Target, a probable Brix domain-containing ribosomal biogenesis protein from a Desulfurococcaceae archaeon: MSSLLITTSREPSRRTRSFVNDLVRVVPNSIKFNRGKATYEDLAAITKHYSSHGVLMVLEKKGNPSALTYLVPGDTTNLVRKYLMLMSSLKLLREIRGHQIPYNVKKLVLNFSRVPQGFPQRVCEVLIEIFRPALIHESTEPTEAIELEVTGNENIASIAFYCSSTGRACGPAFNITKILCYSTLNNNQESI

Starting minibinder, 63 residues: MKISEIAELLEEIQNADPDASNLEELEIEFVEEVAKEMKKANPSEKFGLRVLFLSYMLHQRSR

Backbone model:
């Protein structure tokens, strides 16, 4: 299974670094990369070194995580933006009442039968590509797994992570309010 | 085949040894069942089949 590189914009806030740490704990086969002065070309080289399928980059507005962009290897030694997701209402794991720190969890699962029709399903498809969860349908096993939950309505997809053994939150929670899908055609982009 | 059974077949494919003698047969069965069920699927079933196929394609691109 190819890895996911998780990084930030340059000069990330403490809150953004915390969000990345929370994500790395719940996404198996993810690699935290401290952005530093790295260029997109540098990120492409690191992606190739780890054989990662892409880069998830947390973007900020006024020090707050406000968007996620997903970059994939292009035709050359570059990265191409594939998705931009606008996010809101971030709760870090430590901010969620009754949370649990995930330990030694190696599996992320998604029960795709529970995803509401419409926008949440469209967000879910993008998150499946980024996080690569194992897909389950109505199966409930008392195993050590983290469950990715995608809920919401026509305007908002609500994303959360739960430890399946206890049902407690064990990763960050946030909303996705919009997806932009970048076409390979110049100047074209498409909202999902 | 039920969508839950197709999901189990995908899990079997994704966990299989790349050199397993029956892997190609499992993959053919998976592709055929997704195509067959897609023709008669309601909207909820179409979403399920679409994400199962997406996950399969992502797996193939990884290996």
């Amino acid at each position: 299974m190819s890895s996911l590189l998780i990084t930030t914009s340059r000069e990330p806030s403490r809150r953004t670094r915390s969000f990345v740490n929370d994500l790395v704990r719940v996404v198996p086969n993810s690699i935290k990369f401290n952005r530093g002065k790295a260029t997109y070309e540098d990120l492409a080289a690191i992606t190739k070194h780890y054989s990662s399928h892409g880069v998830l980059m947390v973007l900020e507005k006024k020090g707050n995580p406000s968007a996620l962009t997903y970059l994939v290897p292009g035709d050359t030694t570059n990265l191409v933006r594939k998705y931009l997701m606008l996010m809101s209402s971030l709760k870090l794991l430590r901010e969620i009442r009754g949370h649990q720190i995930p330990y030694n969890v190696k599996k992320l699962v998604l029960n795709f039968s529970r995803v509401p029709q419409g926008f949440p399903q469209r967000v879910c498809e993008v998150l499946i590509e980024i996080f690569r969860p194992a897909l389950i349908h109505e199966s409930t096993e008392p195993t050590e797994a983290i469950e990715l939950e995608v809920t919401g309505n026509e305007n908002i997809a609500s994303i959360a992570f739960y430890c399946s053994s206890t049902g407690r939150a064990c990763g960050p929670a946030f909303n996705i309010t919009k997806i932009l899908c970048y076409s390979t055609l110049n100047n074209n982009q498409e909202s999902i | 085949m039920k969508i839950s059974e197709i999901a189990e077949l995908l899990e079997e494919i994704q966990n299989a040894d790349p050199d397993a003698s029956n892997l190609e047969e499992l993959e053919i069965e998976f592709v055929e069942e997704v195509a067959k069920e897609m023709k008669k699927a309601n909207p909820s079933e179409k979403f399920g089949l679409r994400v199962l196929f997406l996950s399969y394609m992502l797996h193939q691109r990884s290996r």

The site combined a hydrophobic patch (target F112, V115, C124, I128 and L135) with polar target residues, including S2, E125, E129, R132 and H137. The binder met it mainly with helix 3, helped by helix 1. All structures and changes in binding described here were computed, not measured. Each mutant was made from, and compared with, the baseline, meaning the best design up to that point.

The first mutant changed F to W at position 47 and L to Q at position 54. F47 had rested against target V115, Q121, C124 and E125, and L54 against E125 and I128. The pair produced looser predicted binding, with no reliable placement on the target. Extra bulk or lost hydrophobic contact could have been responsible.

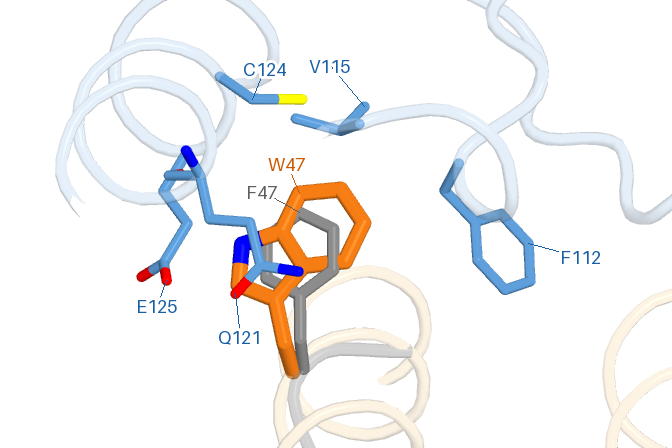
F to W at position 47, overlaid on the earlier pose near target F112, V115, Q121, C124 and E125, with the old side chain gray, the new one orange and target residues blue. In every panel, a dashed line is a polar contact in that particular model; the description keeps to bonds found in a majority of the models.

The next substitutions were V to A at position 51 and S to A at position 62. V51 had sat among target F112, I128 and L135, while S62 hydrogen-bonded to target S2. This mutant was predicted to attach less firmly, and its position was uncertain. Alanine would both shorten a hydrophobic anchor and remove a hydroxyl.

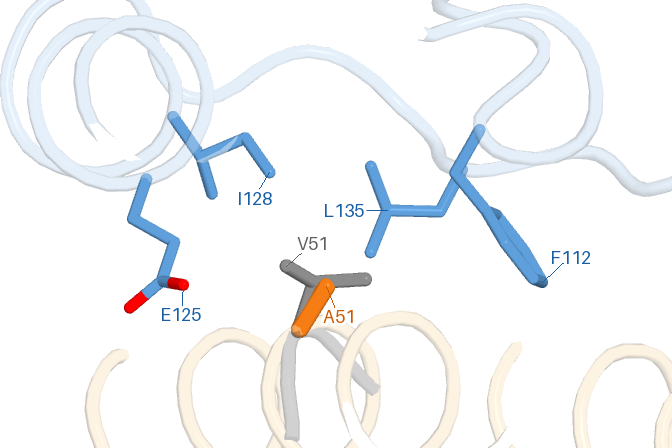
V to A at position 51, overlaid on the earlier pose near target F112, I128 and L135.

I to A at position 3 was paired with L to I at position 58. I3 had touched target F112 and H137, and L58 had touched I128, E129 and R132. The modelled grip was looser than the baseline's, with no trustworthy contacts to inspect. A smaller side chain at 3 or altered branching at 58 may have spoiled the fit.

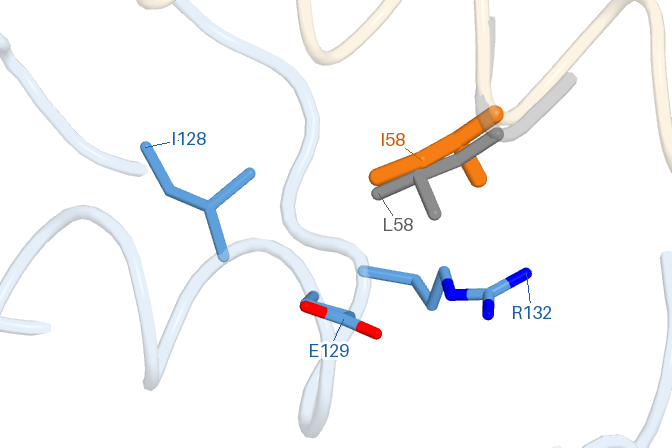
L to I at position 58, with target I128, E129 and R132.

E to Q at position 11 came with L to K at position 54. E11 had formed a salt bridge with target K107, and L54 had covered E125 and I128. The substitutions destabilized the predicted complex and left its arrangement unclear. Lysine may have been a poor cover for I128, despite the acidic residues nearby.

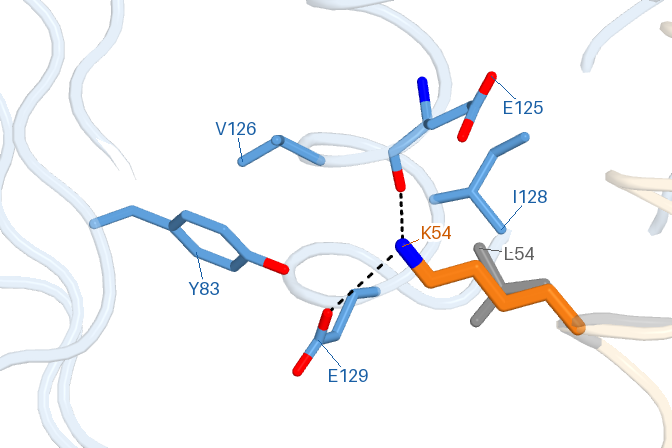
L to K at position 54, with target E125, I128 and E129.

Another mutant changed S to A at position 4 and G to L at position 48. S4 had lain against target H137, and G48 had grazed F112. Predicted affinity decreased, and no dependable binding mode emerged. Leucine may have needed more room than glycine left, though its effect was not separated.

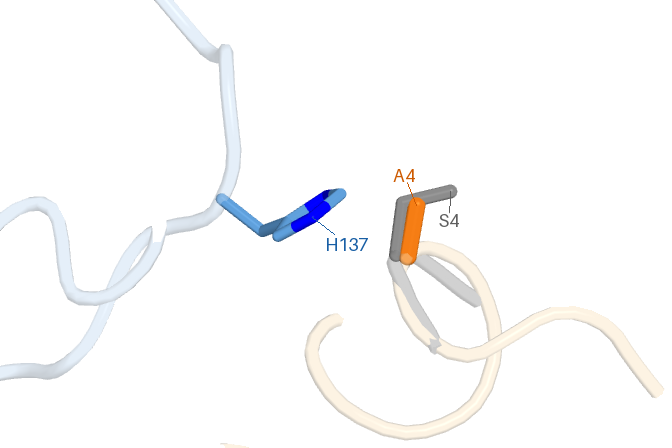
S to A at position 4, overlaid on the earlier pose near target H137.

Q to I at position 60 replaced a helix 3 residue that had no consistent contact with the target. It produced tighter predicted binding and became the baseline. I60 also stayed clear of the target, so the contacts did not explain the gain.

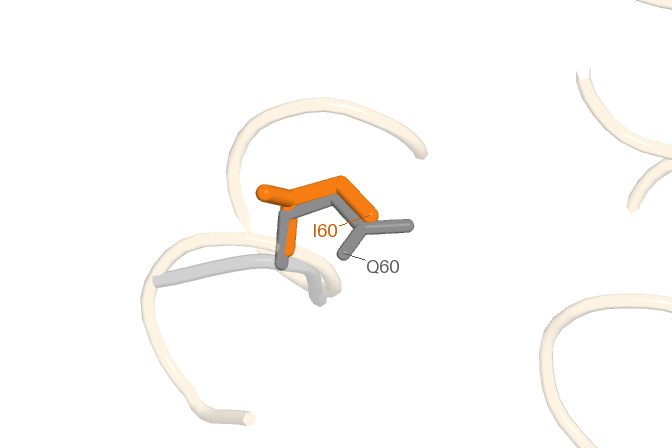
Q to I at position 60, with no target residue close enough to show.

R to L at position 50 was combined with L to V at position 58. R50 had leaned on target E125 and formed a salt bridge with it, while L58 met I128, E129 and R132. The mutant was expected to attach less firmly. It bound in a different orientation, with L50 against target Q189 and V58 brushing L185, suggesting that the charge pair, leucine's reach or both had held helix 3 in place.

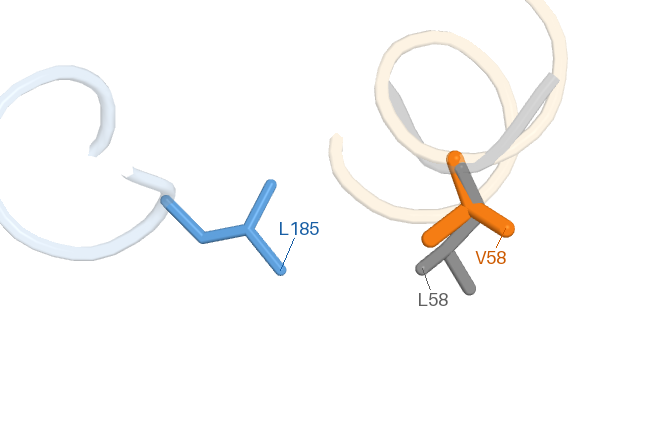
L to V at position 58 near target L185, with the old binder overlaid on the new pose.

I to V at position 3 accompanied E to Q at position 11. The old residues had contacted target F112 and H137, and target K107, respectively. The binder was predicted to grip more tightly, and both substitutions entered the baseline. V3 kept F112, while Q11 exchanged the salt bridge for a hydrogen bond to the backbone of target L135. An amide can donate such a bond where a carboxylate cannot, although neither substitution was tested alone.

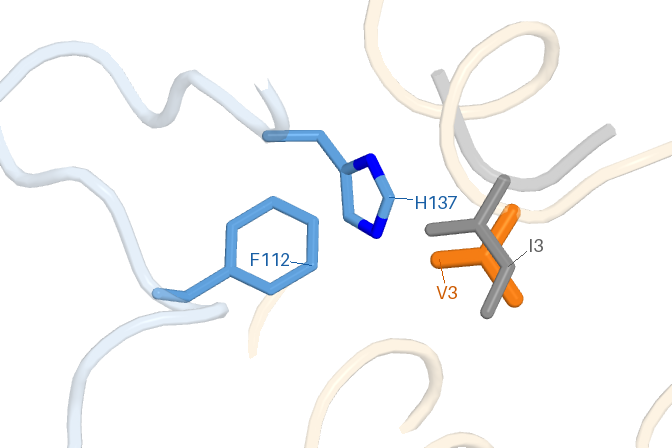
I to V at position 3, with target F112 and H137.

S to K at position 44 was tried with I to M at position 60. S44 had skimmed target Q117, and I60 had no lasting contact. The modelled complex was strongly destabilized. K44 reached target S113 and M60 remained off the interface, which offered no clear explanation.

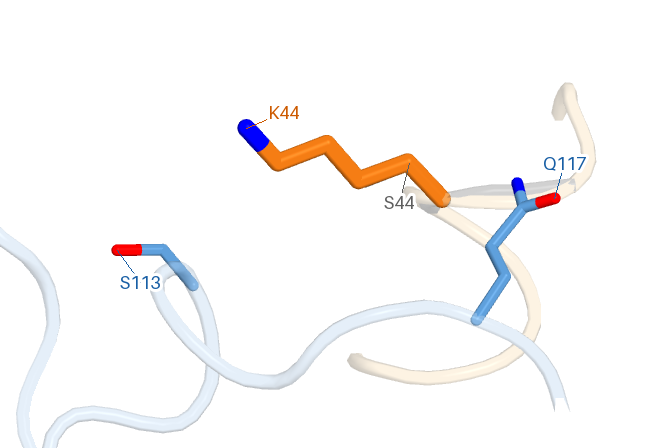
S to K at position 44, with target S113 and Q117.

F to W at position 47 returned with Y to F at position 56. In this baseline F47 touched target F112, V115, Q121, C124 and E125, while Y56 lay away from the interface. Predicted affinity fell sharply. F56 made no regular contact. W47 kept its neighbors and hydrogen-bonded to E125, but binder R50 stopped packing against E125, perhaps crowded by the larger ring.

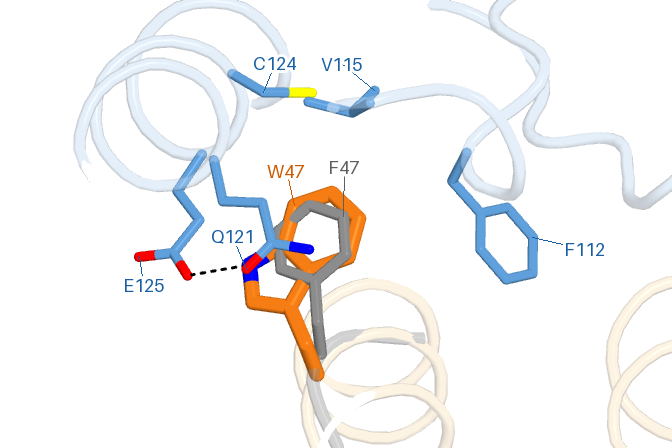
F to W at position 47, with target F112, V115, Q121, C124 and E125.

K to S at position 2, a loop position without stable target contacts, was then paired with F to W at position 47, between target V115 and E125. This produced much looser predicted binding. Position 2 stayed unengaged, and W47 again bonded to E125. Binder V3 and S4 gained contacts with target H137, as did S62 with R132, but R50 lost both its packing and its salt bridge with E125, a loss that may have outweighed them.

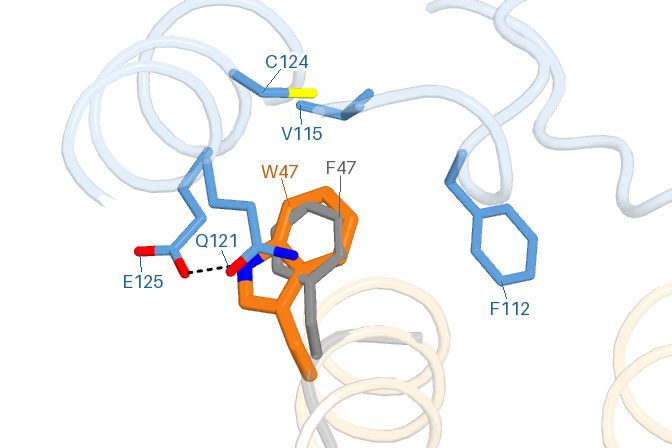
F to W at position 47, beside target V115, C124 and E125.

P to R at position 43 came with V to A at position 51. P43 had only brushed target Q117, whereas V51 had nestled among F112, I128 and L135. The mutant was predicted to attach far less firmly. The binder shifted, and neither new residue held a contact. Together with the earlier alanine at 51, this suggested that a methyl group was too small to anchor it.

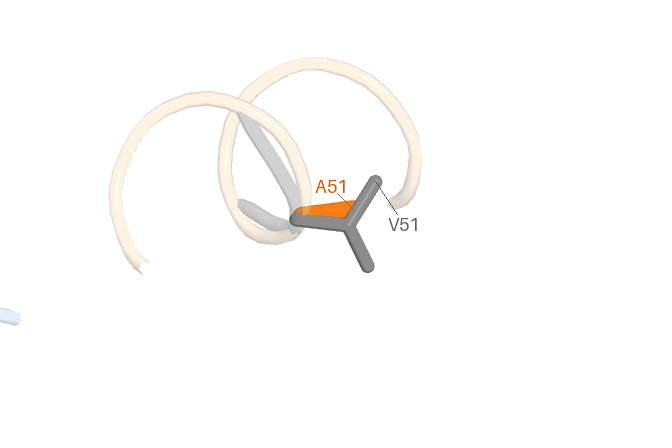
V to A at position 51, with the old binder overlaid on the new pose and no target residue in range.

F to W at position 47 and L to Q at position 54 were repeated on the current baseline, replacing the ring beside target V115 and C124 and the leucine over E125 and I128. The computed grip was far looser. Again the binder could not be placed reliably, possibly because both ring crowding and a polar group over I128 disturbed helix 3.

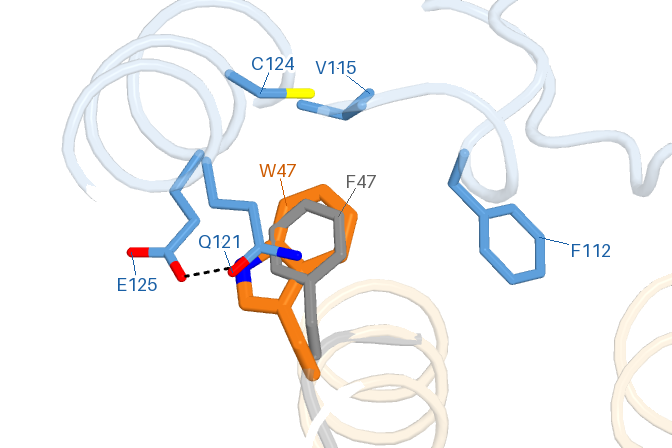
F to W at position 47, near target F112, Q121 and E125.

F to W at position 47 was also made alone, where F47 met target F112, V115, Q121, C124 and E125. It greatly destabilized the predicted complex. W47 hydrogen-bonded to E125, and binder S62 to target S2 and R132, yet R50 again lost its packing on E125. Tryptophan was therefore sufficient for a large loss, probably by disturbing the fit around E125.

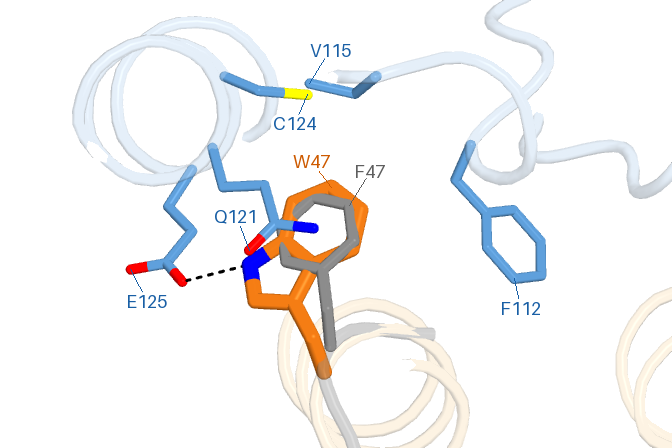
The single substitution F to W at position 47, with target V115, Q121, C124 and E125.

F to Y at position 47, in that same pocket, was combined with F to W at position 53, where the binder had no persistent target contact. Predicted affinity decreased greatly, and the binder's placement was uncertain. The pocket may have lacked room for a hydroxyl, but W53 could also have contributed.

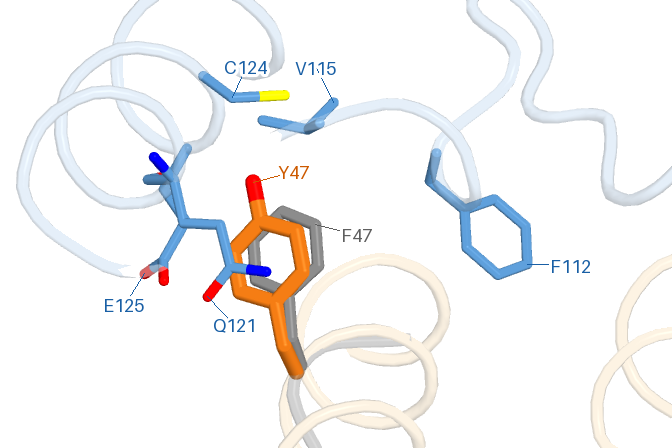
F to Y at position 47, overlaid on the earlier pose near target V115, C124 and E125.

R to I at position 50 and F to I at position 53 replaced the partner of target E125 and a ring outside the interface. They produced much looser modelled binding. The binder moved, putting I50 against target Q189 and I53 against L180 and I192. Like leucine, isoleucine could not pair with E125, which may have let the binder drift.

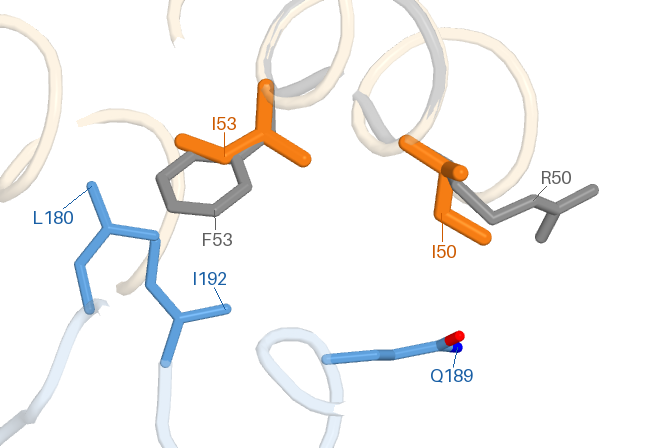
R to I at position 50 and F to I at position 53 near target L180, Q189 and I192, with the old binder overlaid on the new pose.

S to W at position 55 was paired with S to Q at position 62. S55 had rested on target L135, and S62 now only grazed target S2. The mutant was expected to attach much less firmly. W55 kept L135 and hydrogen-bonded to the target P133 backbone, binder H59 met R132, and Q62 found no partner. Binder A7 lost target F112, while Q11 and L52 lost L135, suggesting that tryptophan wedged the surfaces apart.

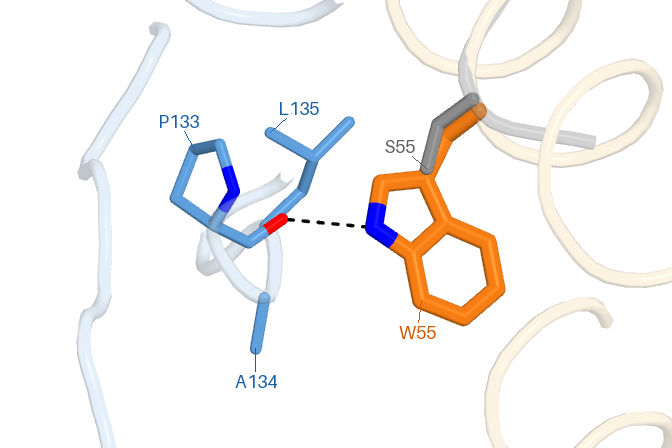
S to W at position 55, with target P133, A134 and L135.

E to K at position 24 was made with S to E at position 62. E24, in helix 2, had been clear of the target, and S62 had lightly touched target S2. The binder was predicted to grip far more tightly, and both substitutions were kept. K24 made no consistent contact. E62 lay against target M1 and S2, hydrogen-bonded to the side chain and backbone of S2, and formed a salt bridge with R132. The carboxylate was the likelier source of the gain, though it was not isolated.

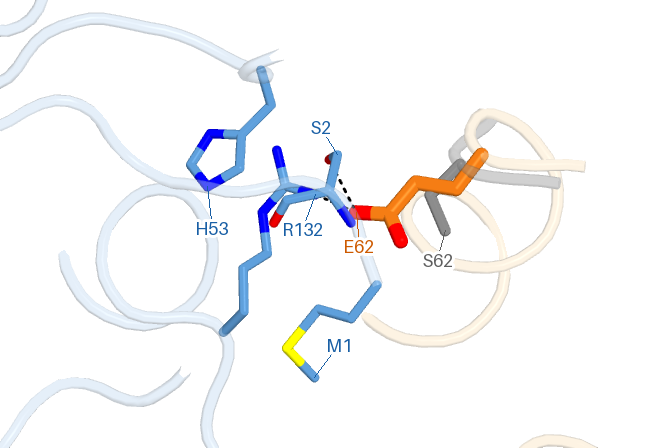
S to E at position 62, with target M1, S2, H53 and R132.

That mutant was the best overall, with a confidently modelled interface and far stronger predicted binding than the start. It carried V3, Q11, K24, I60 and E62.

Final binder: MKVSEIAELLQEIQNADPDASNLKELEIEFVEEVAKEMKKANPSEKFGLRVLFLSYMLHIRER

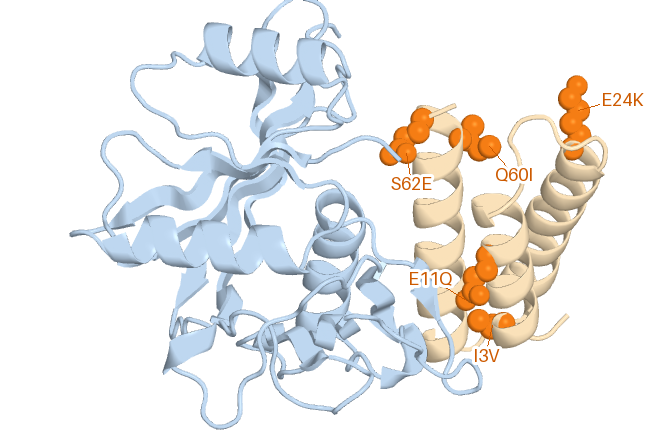
The final complex, with the target pale blue, the binder pale orange and side chains that differ from the start as orange spheres.

The predictions favored a closely fitted hydrophobic face on helix 3: binder F47 beside target V115 and C124, V51 and L52 against F112 and L135, and L54 and L58 over I128, with a small serine at 55. From helix 1, V3 and A7 covered target F112 and Q11 bonded to the L135 backbone. The preferred charges were arginine at 50 for target E125 and glutamate at 62 for target R132 and S2. Isoleucine at 60 helped without an evident contact.

The clearest thing to avoid was tryptophan at 47. Tyrosine at 47, leucine at 48, aliphatic residues at 50, alanine at 51, polar residues at 54, tryptophan at 55 and beta-branched residues at 58 were also disfavored in the predictions, but each was seen only alongside another substitution.